The target is the protein component of ribonuclease P from Escherichia coli O6:H1.

Target sequence: MVKLAFPRELRLLTPSQFTFVFQQPQRAGTPQITILGRLNSLGHPRIGLTVAKKNVRRAHERNRIKRLTRESFRLRQHELPAMDFVVVAKKGVADLDNRALSEALEKLWRRHCRLARGP

Starting nanobody, numbered sequentially along the chain: ELQLVESGGGLVQAGGSLTVSCAASGRTFSIARMGWSRQAPGKERELVAVITSSGSTFYADTVKGRFTISRDNAKNTLYLQMNSLKPEDTAMYYCAAGTYENPGLKYWGQGTQVTVSG

The predicted pose of the binder on its target:
Amino acid sequence: MVKLAFPRELRLLTPSQFTFVFQQPQRAGTPQITILGRLNSLGHPRIGLTVAKKNVRRAHERNRIKRLTRESFRLRQHELPAMDFVVVAKKGVADLDNRALSEALEKLWRRHCRLARGP
Amino acid sequence: ELQLVESGGGLVQAGGSLTVSCAASGRTFSIARMGWSRQAPGKERELVAVITSSGSTFYADTVKGRFTISRDNAKNTLYLQMNSLKPEDTAMYYCAAGTYENPGLKYWGQGTQVTVSG
């Protein structure tokens, strides 16, 4: 089995890194969750999470959503385009159980790969 | 230890074609993705193209339709076929790799110069 590390280099860490994505995003989403992406110059993907208290009131649900989102990214990291991704949790995301949330995320990752593919 | 050596750069007329190569040696079995970046004088290094271990390719908008990245796993060699070259493609072209244990593009070659005249 291939090692699926999640080091700091794969994470968006600063407000300016998030702002970079928000300025010109490629979008894929459901009513409950959106993944924004923007090509970077690093050659590998990075991920940042926005799970606002106004959309997900309970702390344990915010933590569950963050964990499952990071896990879905980590499992696909070697096949994703060289994009900075911001995952935005929206109202209703906490109503999805683990399987439904994971399946939604997998569809969105595949959509971003399809949208970023060259000719 | 993983090492990358580029070759194939040179002078070419605008509208022409050129292929650059990157030979990988050492821990080549650990490579998860490879790519090409370029740096023109006075500019920041720019990602050009990436290929994953499964063969998926991604390109910068500035080169889509003109450049093709490919990889020969048997020879541990990465290629960049550059067609319809423009003066703005003039740059030092760097090969890069990321491994399964270190997924960032942390391994870099010394670069090969491509100069497009005319």

All structures and binding outcomes here are computed predictions, and none comes from an experiment.

The first mutant is p.Ser54Asn/p.Phe58Asp/p.Gly104Tyr. In the binder's CDR2 loop, Ser54 hydrogen-bonds to target Glu79, and Phe58 rests against target Leu80, Pro81, Ala116 and Arg117. In CDR3, Gly104 grazes target His44. Summary for these mutations: a large predicted setback from the starting design, which remains the baseline. No reliable binding pose emerges. Putting a charge against a mostly nonpolar patch is a plausible cause, but the three effects cannot be separated.

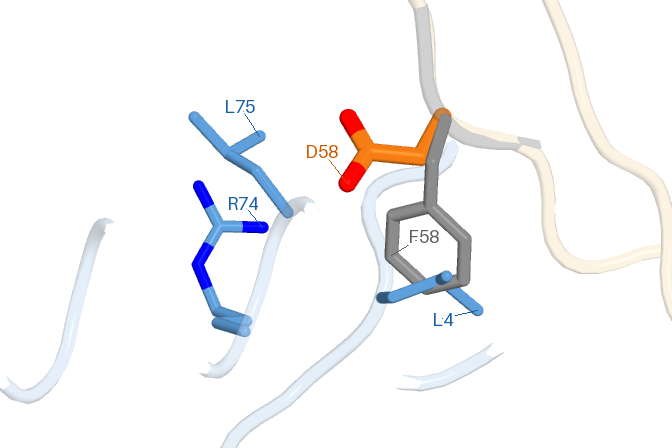
The p.Phe58Asp site with the old binder overlaid on the new pose, showing the old side chain in gray, the new in orange, and target Leu4, Arg74 and Leu75 in blue. Here and below, any dashes link polar atoms that lie close in one sampled model; some don't hold up in repeat predictions, and the text doesn't count them.

Next comes p.Thr57Ile/p.Phe58Tyr/p.Gly98Ile. Besides Phe58, it alters binder Thr57, whose backbone hydrogen-bonds to that of target Gly118, and CDR3's Gly98, which has no consistent contact. Entry for this mutant against the target: a large predicted regression from the baseline. The binder has no dependable placement. Every replacement adds bulk, so crowding is possible.

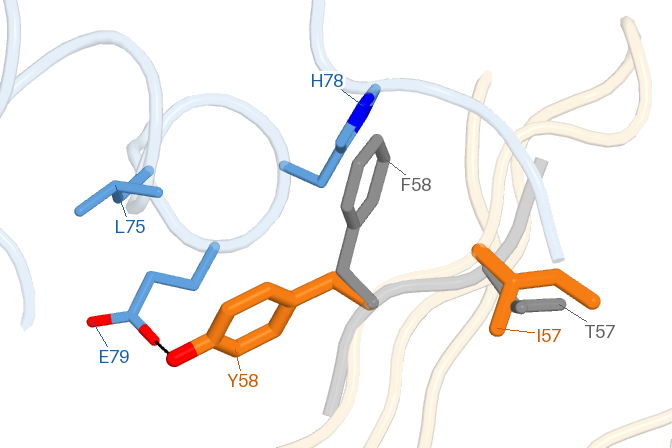
An overlay for p.Phe58Tyr and p.Thr57Ile, with target Leu75, His78 and Glu79.

On its own, p.Phe58Tyr adds a hydroxyl to the ring lying against target Leu80 and Pro81. Given this mutation, the variant is expected to fall far short of the baseline in binding. Its pose is uncertain, suggesting that this version of the interface does not readily accommodate the hydroxyl.

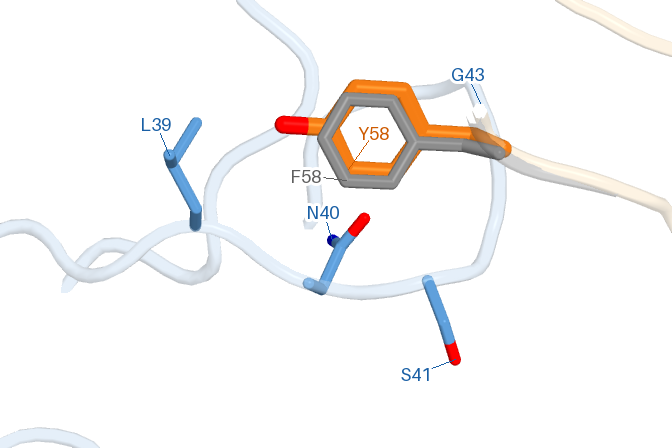
An overlay for p.Phe58Tyr, with target Leu39, Asn40, Ser41 and Gly43.

With p.Thr52Arg, a CDR2 threonine that touches and hydrogen-bonds to target Glu79 becomes long and positively charged. Summary for p.Thr52Arg: a severe predicted setback. No convincing complex forms. Although arginine complements glutamate in charge, it may be too long for a partner already within threonine's reach.

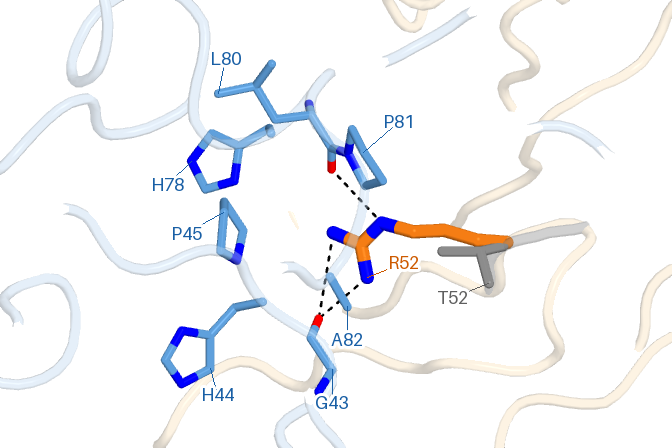
An overlay for p.Thr52Arg, with target residues including His44, His78 and Leu80.

The mutation p.Thr57Ala trims the binder residue that shares a backbone hydrogen bond with target Gly118. Entry for p.Thr57Ala: a predicted improvement, and it becomes the baseline. Ala57 lacks that bond and only brushes target Ala116, Arg117 and Gly118. The contacts do not explain the gain, though the bond appears dispensable.

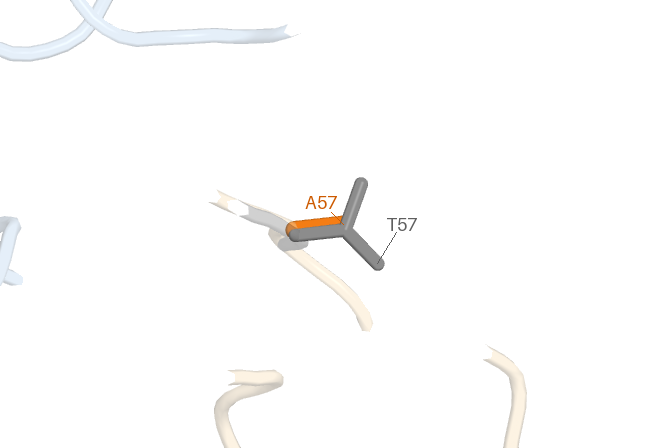
A close-up of p.Thr57Ala, with no target residue near enough to draw.

In p.Val50Ser, a CDR2 valine with no persistent target contact becomes smaller and polar. Given this mutation, binding is expected to fall well below the baseline. The binder cannot be placed reliably. Valine may support the surrounding binder structure, a role that target contacts would not reveal.

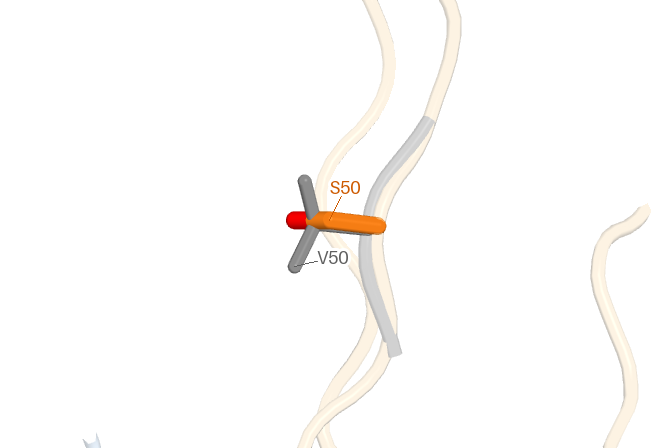
An overlay for p.Val50Ser, with no target residue in drawing range.

The mutation p.Leu105Phe enlarges a CDR3 side chain lying against target Gly43. Summary for p.Leu105Phe: a large setback in predicted binding. No trustworthy pose results, perhaps because a rigid ring fits against the target backbone less easily than leucine does.

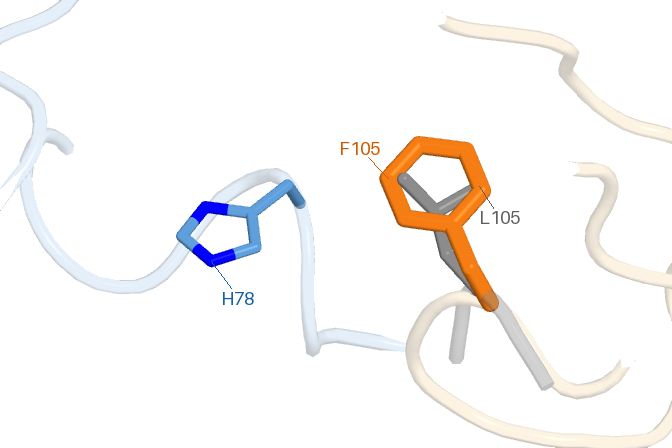
An overlay for p.Leu105Phe, with target His78.

The next mutant is p.Ser56Asn/p.Gly104Ile/p.Lys106Arg. Binder Ser56 skims target Glu79 and Arg117, binder Gly104 skims target Glu9 and His44, and binder Lys106 forms a salt bridge with that same Glu9. Entry for this trio: essentially no predicted change, so the baseline stays.

Asn56 now hydrogen-bonds to target Arg117, Ile104 settles against target Glu9 and His44, and Arg106 keeps the salt bridge. Elsewhere, CDR3 gains contacts, while binder Arg33 loses its bond to target Gly43 and binder Tyr59 leaves target Gly118. Gains and losses may cancel.

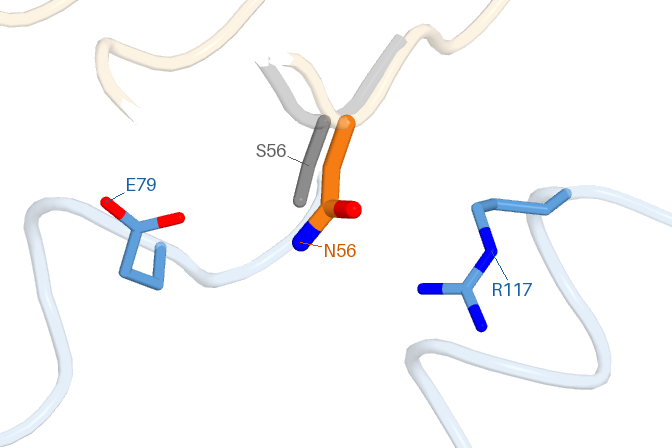
A close-up of p.Ser56Asn, with target Glu79 and Arg117.

Two of those mutations return in p.Ala32Gly/p.Ser56Asn/p.Gly104Ile, which also removes the CDR1 methyl group touching target His78. Given these mutations, the variant is expected to surpass the baseline in binding, and all three are carried forward.

Gly32 has no lasting contact and Asn56 only grazes target Arg117, but Ile104 lies against target Glu9, Leu10 and His44. Binder Tyr100 gains contact with target Leu4 and a hydrogen bond to target His78, and the backbone of binder Glu101 pairs with that of target Ala5. Isoleucine may help seat CDR3, though this mutant alone cannot assign credit.

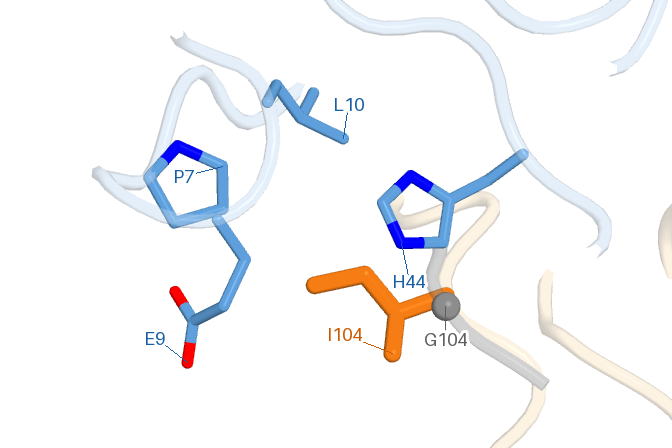
A close-up of p.Gly104Ile, with target Pro7, Glu9, Leu10 and His44.

On this baseline, p.Leu105Phe again replaces the leucine touching target Gly43. Entry for p.Leu105Phe: a predicted regression. The ring keeps that contact, but binder Tyr100 loses its hold on target Leu4 and His78. The extra bulk probably disturbs the loop, which would fit the outcome in both backgrounds.

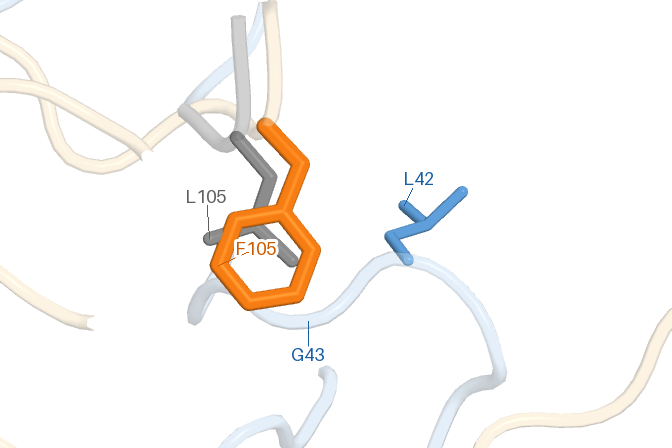
A close-up of p.Leu105Phe, with target Leu42 and Gly43.

With p.Tyr59Val, the binder gives up a CDR2 ring that leans on target Gly118. Summary for p.Tyr59Val: a neutral change in predicted binding, and it is not kept. Val59 makes no regular contact, and binder Val50 and Leu105 both lose touch with target Gly43. As at binder position 57, contact with the target's tail seems to matter little.

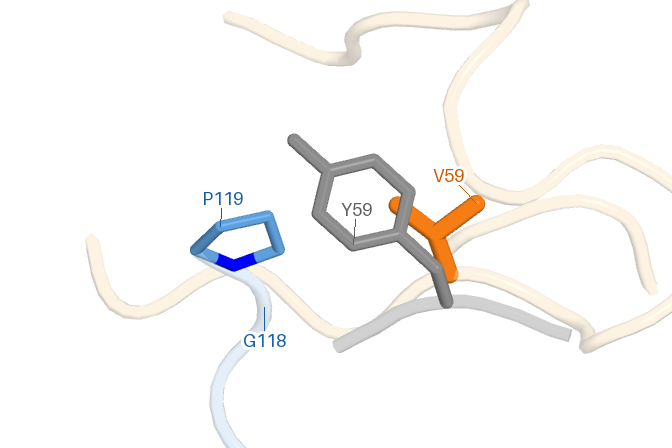
A close-up of p.Tyr59Val, with target Gly118 and Pro119.

The mutant p.Val50Asn/p.Phe58Ile/p.Tyr100His alters three contacts: Val50 with target Gly43, Phe58 with the patch around target Pro81, and Tyr100 with target Val2, Leu4 and His78. Given these mutations, the variant is expected to bind less well than the baseline.

Asn50 adds a hydrogen bond to the target's Gly43 backbone. However, Ile58 touches only target Leu39, and His100 has only a backbone hydrogen bond to target His78. Losing the packing of two large aromatic rings is a likely cost, although neither mutation is isolated.

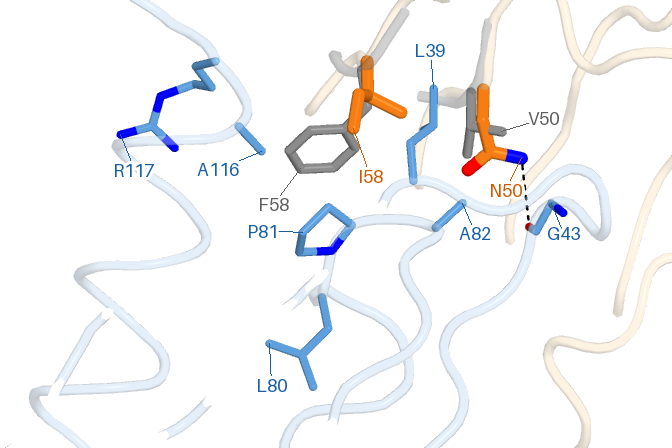
A close-up of p.Phe58Ile and p.Val50Asn, with target residues including Leu39, Gly43 and Pro81.

Next, p.Glu101Leu/p.Pro103Leu/p.Ile104Arg changes the middle of CDR3. Glu101 touches target Val2 and Lys3 and makes backbone hydrogen bonds with target Ala5 and Gln77. Pro103 sits against target Leu10, His44, Pro45 and Gln77, and Ile104 against target Glu9, Leu10 and His44. Entry for this mutant: a steep predicted regression from the baseline. No pose is well defined. Losing proline's rigidity or isoleucine's nonpolar fit could each contribute.

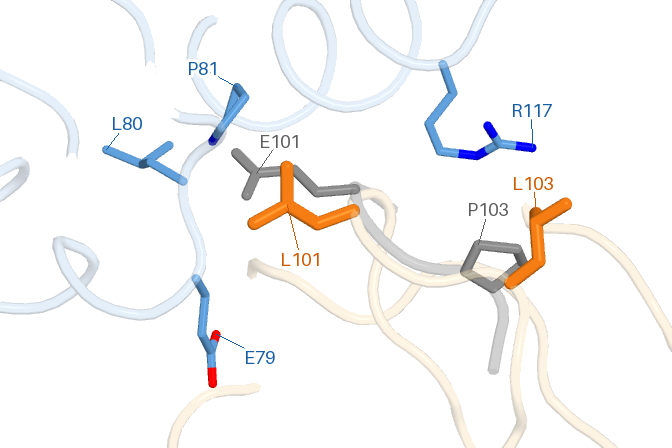
An overlay for p.Glu101Leu and p.Pro103Leu, with target Glu79, Leu80, Pro81 and Arg117.

The single mutation p.Ile104Lys puts a positive charge where isoleucine meets target Glu9, Leu10 and His44. Summary for p.Ile104Lys: a major predicted setback. The binder finds no reliable position. Despite the nearby glutamate, this site seems to reward nonpolar packing over an opposite charge.

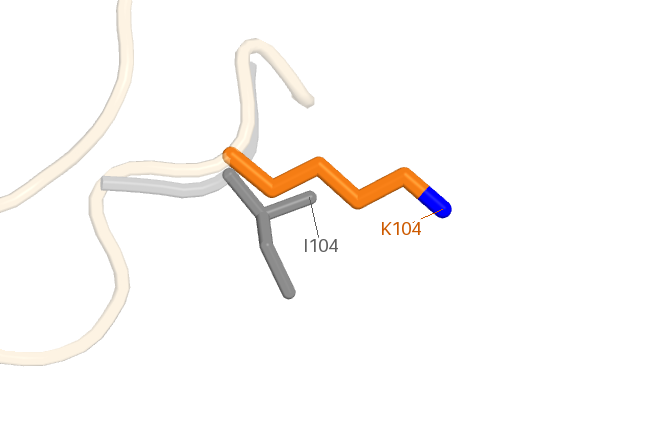
An overlay for p.Ile104Lys, with no target residue close enough to show.

With p.Ile104Gln, the same isoleucine gives way to an uncharged polar side chain. Given p.Ile104Gln, the variant is expected to fall short of the baseline in binding. Gln104 still meets target Glu9 and His44 but misses Leu10, and binder Tyr100 loses contact with target Leu4. An amide probably fills some of the space while making a poor partner for leucine.

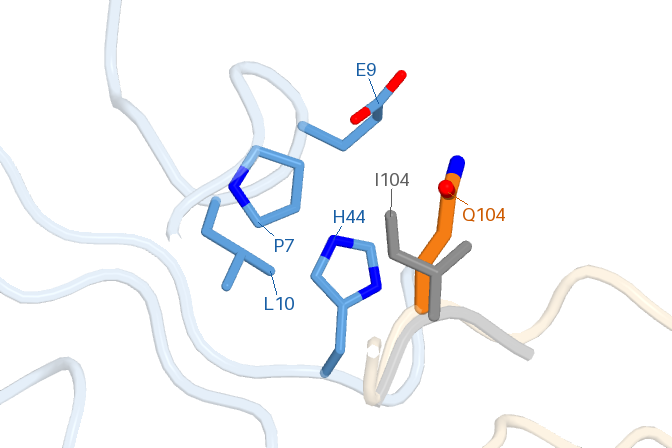
A close-up of p.Ile104Gln, with target Pro7, Glu9, Leu10 and His44.

Now p.Phe58Tyr is made on the current baseline, where Phe58 still contacts target Leu80, Pro81, Ala116 and Arg117. Entry for p.Phe58Tyr: a slight predicted improvement, which is carried forward. Tyr58 gives up target Leu80, keeps the rest of the patch and hydrogen-bonds to the backbone of target Glu79.

The same mutation fares very badly in the starting design. The intervening mutations may steady the complex or give the hydroxyl room to find a partner, so an outcome in one background need not transfer to another.

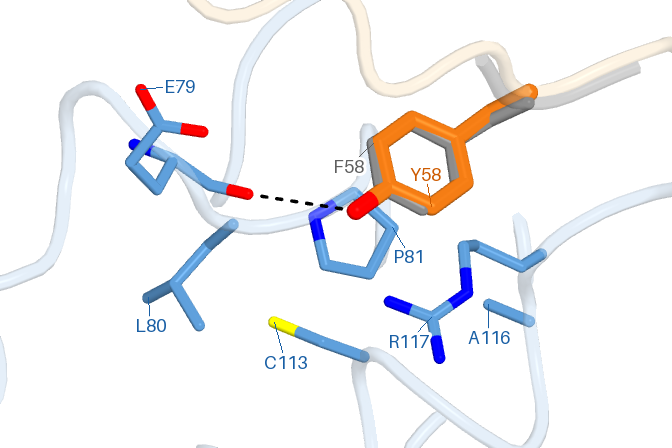
A close-up of p.Phe58Tyr, with target residues including Glu79, Pro81, Ala116 and Arg117.

The reversion p.Ile104Gly removes the side chain resting on target Glu9, Leu10 and His44. Summary for p.Ile104Gly: a large predicted setback. Gly104 merely brushes target Leu42 and His44. Although binder Arg33 and Tyr58 gain contacts, framework Leu47 parts from target Ser41 and Gly43, and binder Glu101 from target Lys3. This isolates the value of Ile104 and suggests that it helps position the wider interface.

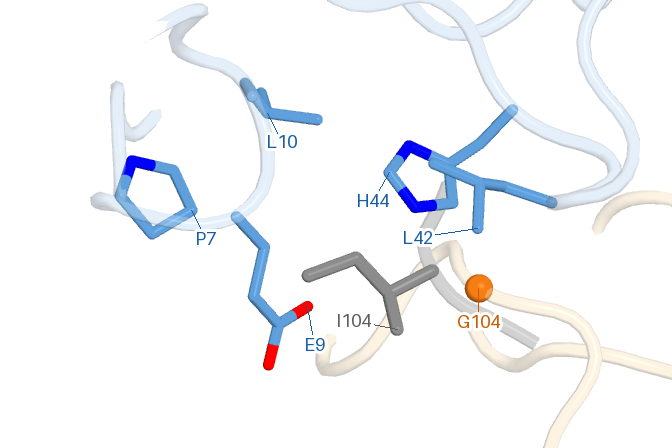
A close-up of p.Ile104Gly, with target Pro7, Glu9, Leu10, Leu42 and His44.

In p.Arg33Tyr/p.Ser54Asn/p.Ile104Gln, the CDR1 arginine being replaced hydrogen-bonds to the target backbone at Gly43, Gln77, His78 and Leu80. Ser54 bonds to target Glu79, and Ile104 covers the patch around target Leu10. Given these mutations, binding is expected to fall far below the baseline. No credible pose emerges. Gln104 is already unfavorable alone, and losing the arginine's bonds may add to the damage, though Asn54 could too.

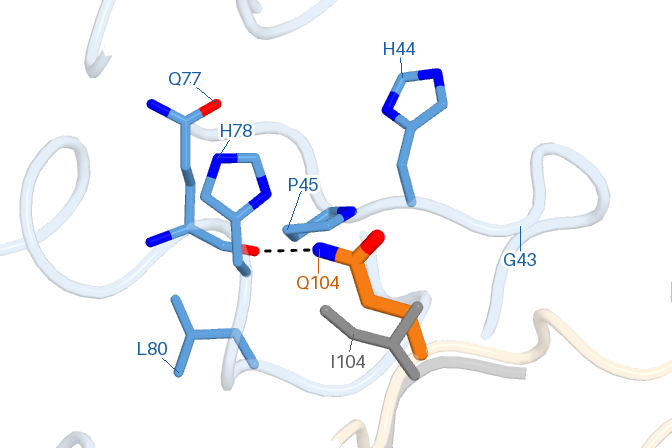
An overlay for p.Ile104Gln, with target residues including Gly43, His44, Gln77 and His78.

The best design overall is p.Ala32Gly/p.Ser56Asn/p.Thr57Ala/p.Phe58Tyr/p.Gly104Ile. It is predicted to bind far better than the start, with moderate confidence in the modelled interface.

Final sequence: ELQLVESGGGLVQAGGSLTVSCAASGRTFSIGRMGWSRQAPGKERELVAVITSSGNAYYADTVKGRFTISRDNAKNTLYLQMNSLKPEDTAMYYCAAGTYENPILKYWGQGTQVTVSG

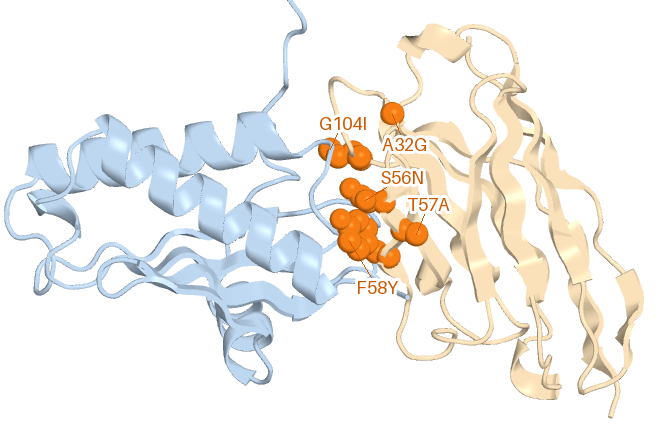
The whole final complex, with the target pale blue, the binder pale orange and the side chains that differ from the start as orange spheres.

The predictions favor a binder with a branched, nonpolar side chain at position 104, against target Glu9, Leu10 and His44. Isoleucine there outperforms glutamine and, by a wide margin, lysine and glycine. They also favor an aromatic ring at binder position 58, against target Pro81, Ala116 and Arg117, with tyrosine slightly ahead only in the later background.

Around these positions, the favored design uses Arg33 to hydrogen-bond to the target backbone, and the short polar side chains of Thr52, Ser54 and Asn56 to engage target Glu79. Binder Tyr100, Glu101 and Pro103 bridge the target's N-terminal segment and its Gln77 and His78, while binder Leu47 and Leu105 cover target Gly43. Most of these roles rest on modelled contacts and combined mutations, so they are less certain.

The predictions disfavor arginine at binder position 52, serine at 50 and phenylalanine at 105, and they place little value on contacts from 57 and 59 to the target's tail. Near the target's glutamates, they favor a side chain that fits the space over one that simply brings a positive charge.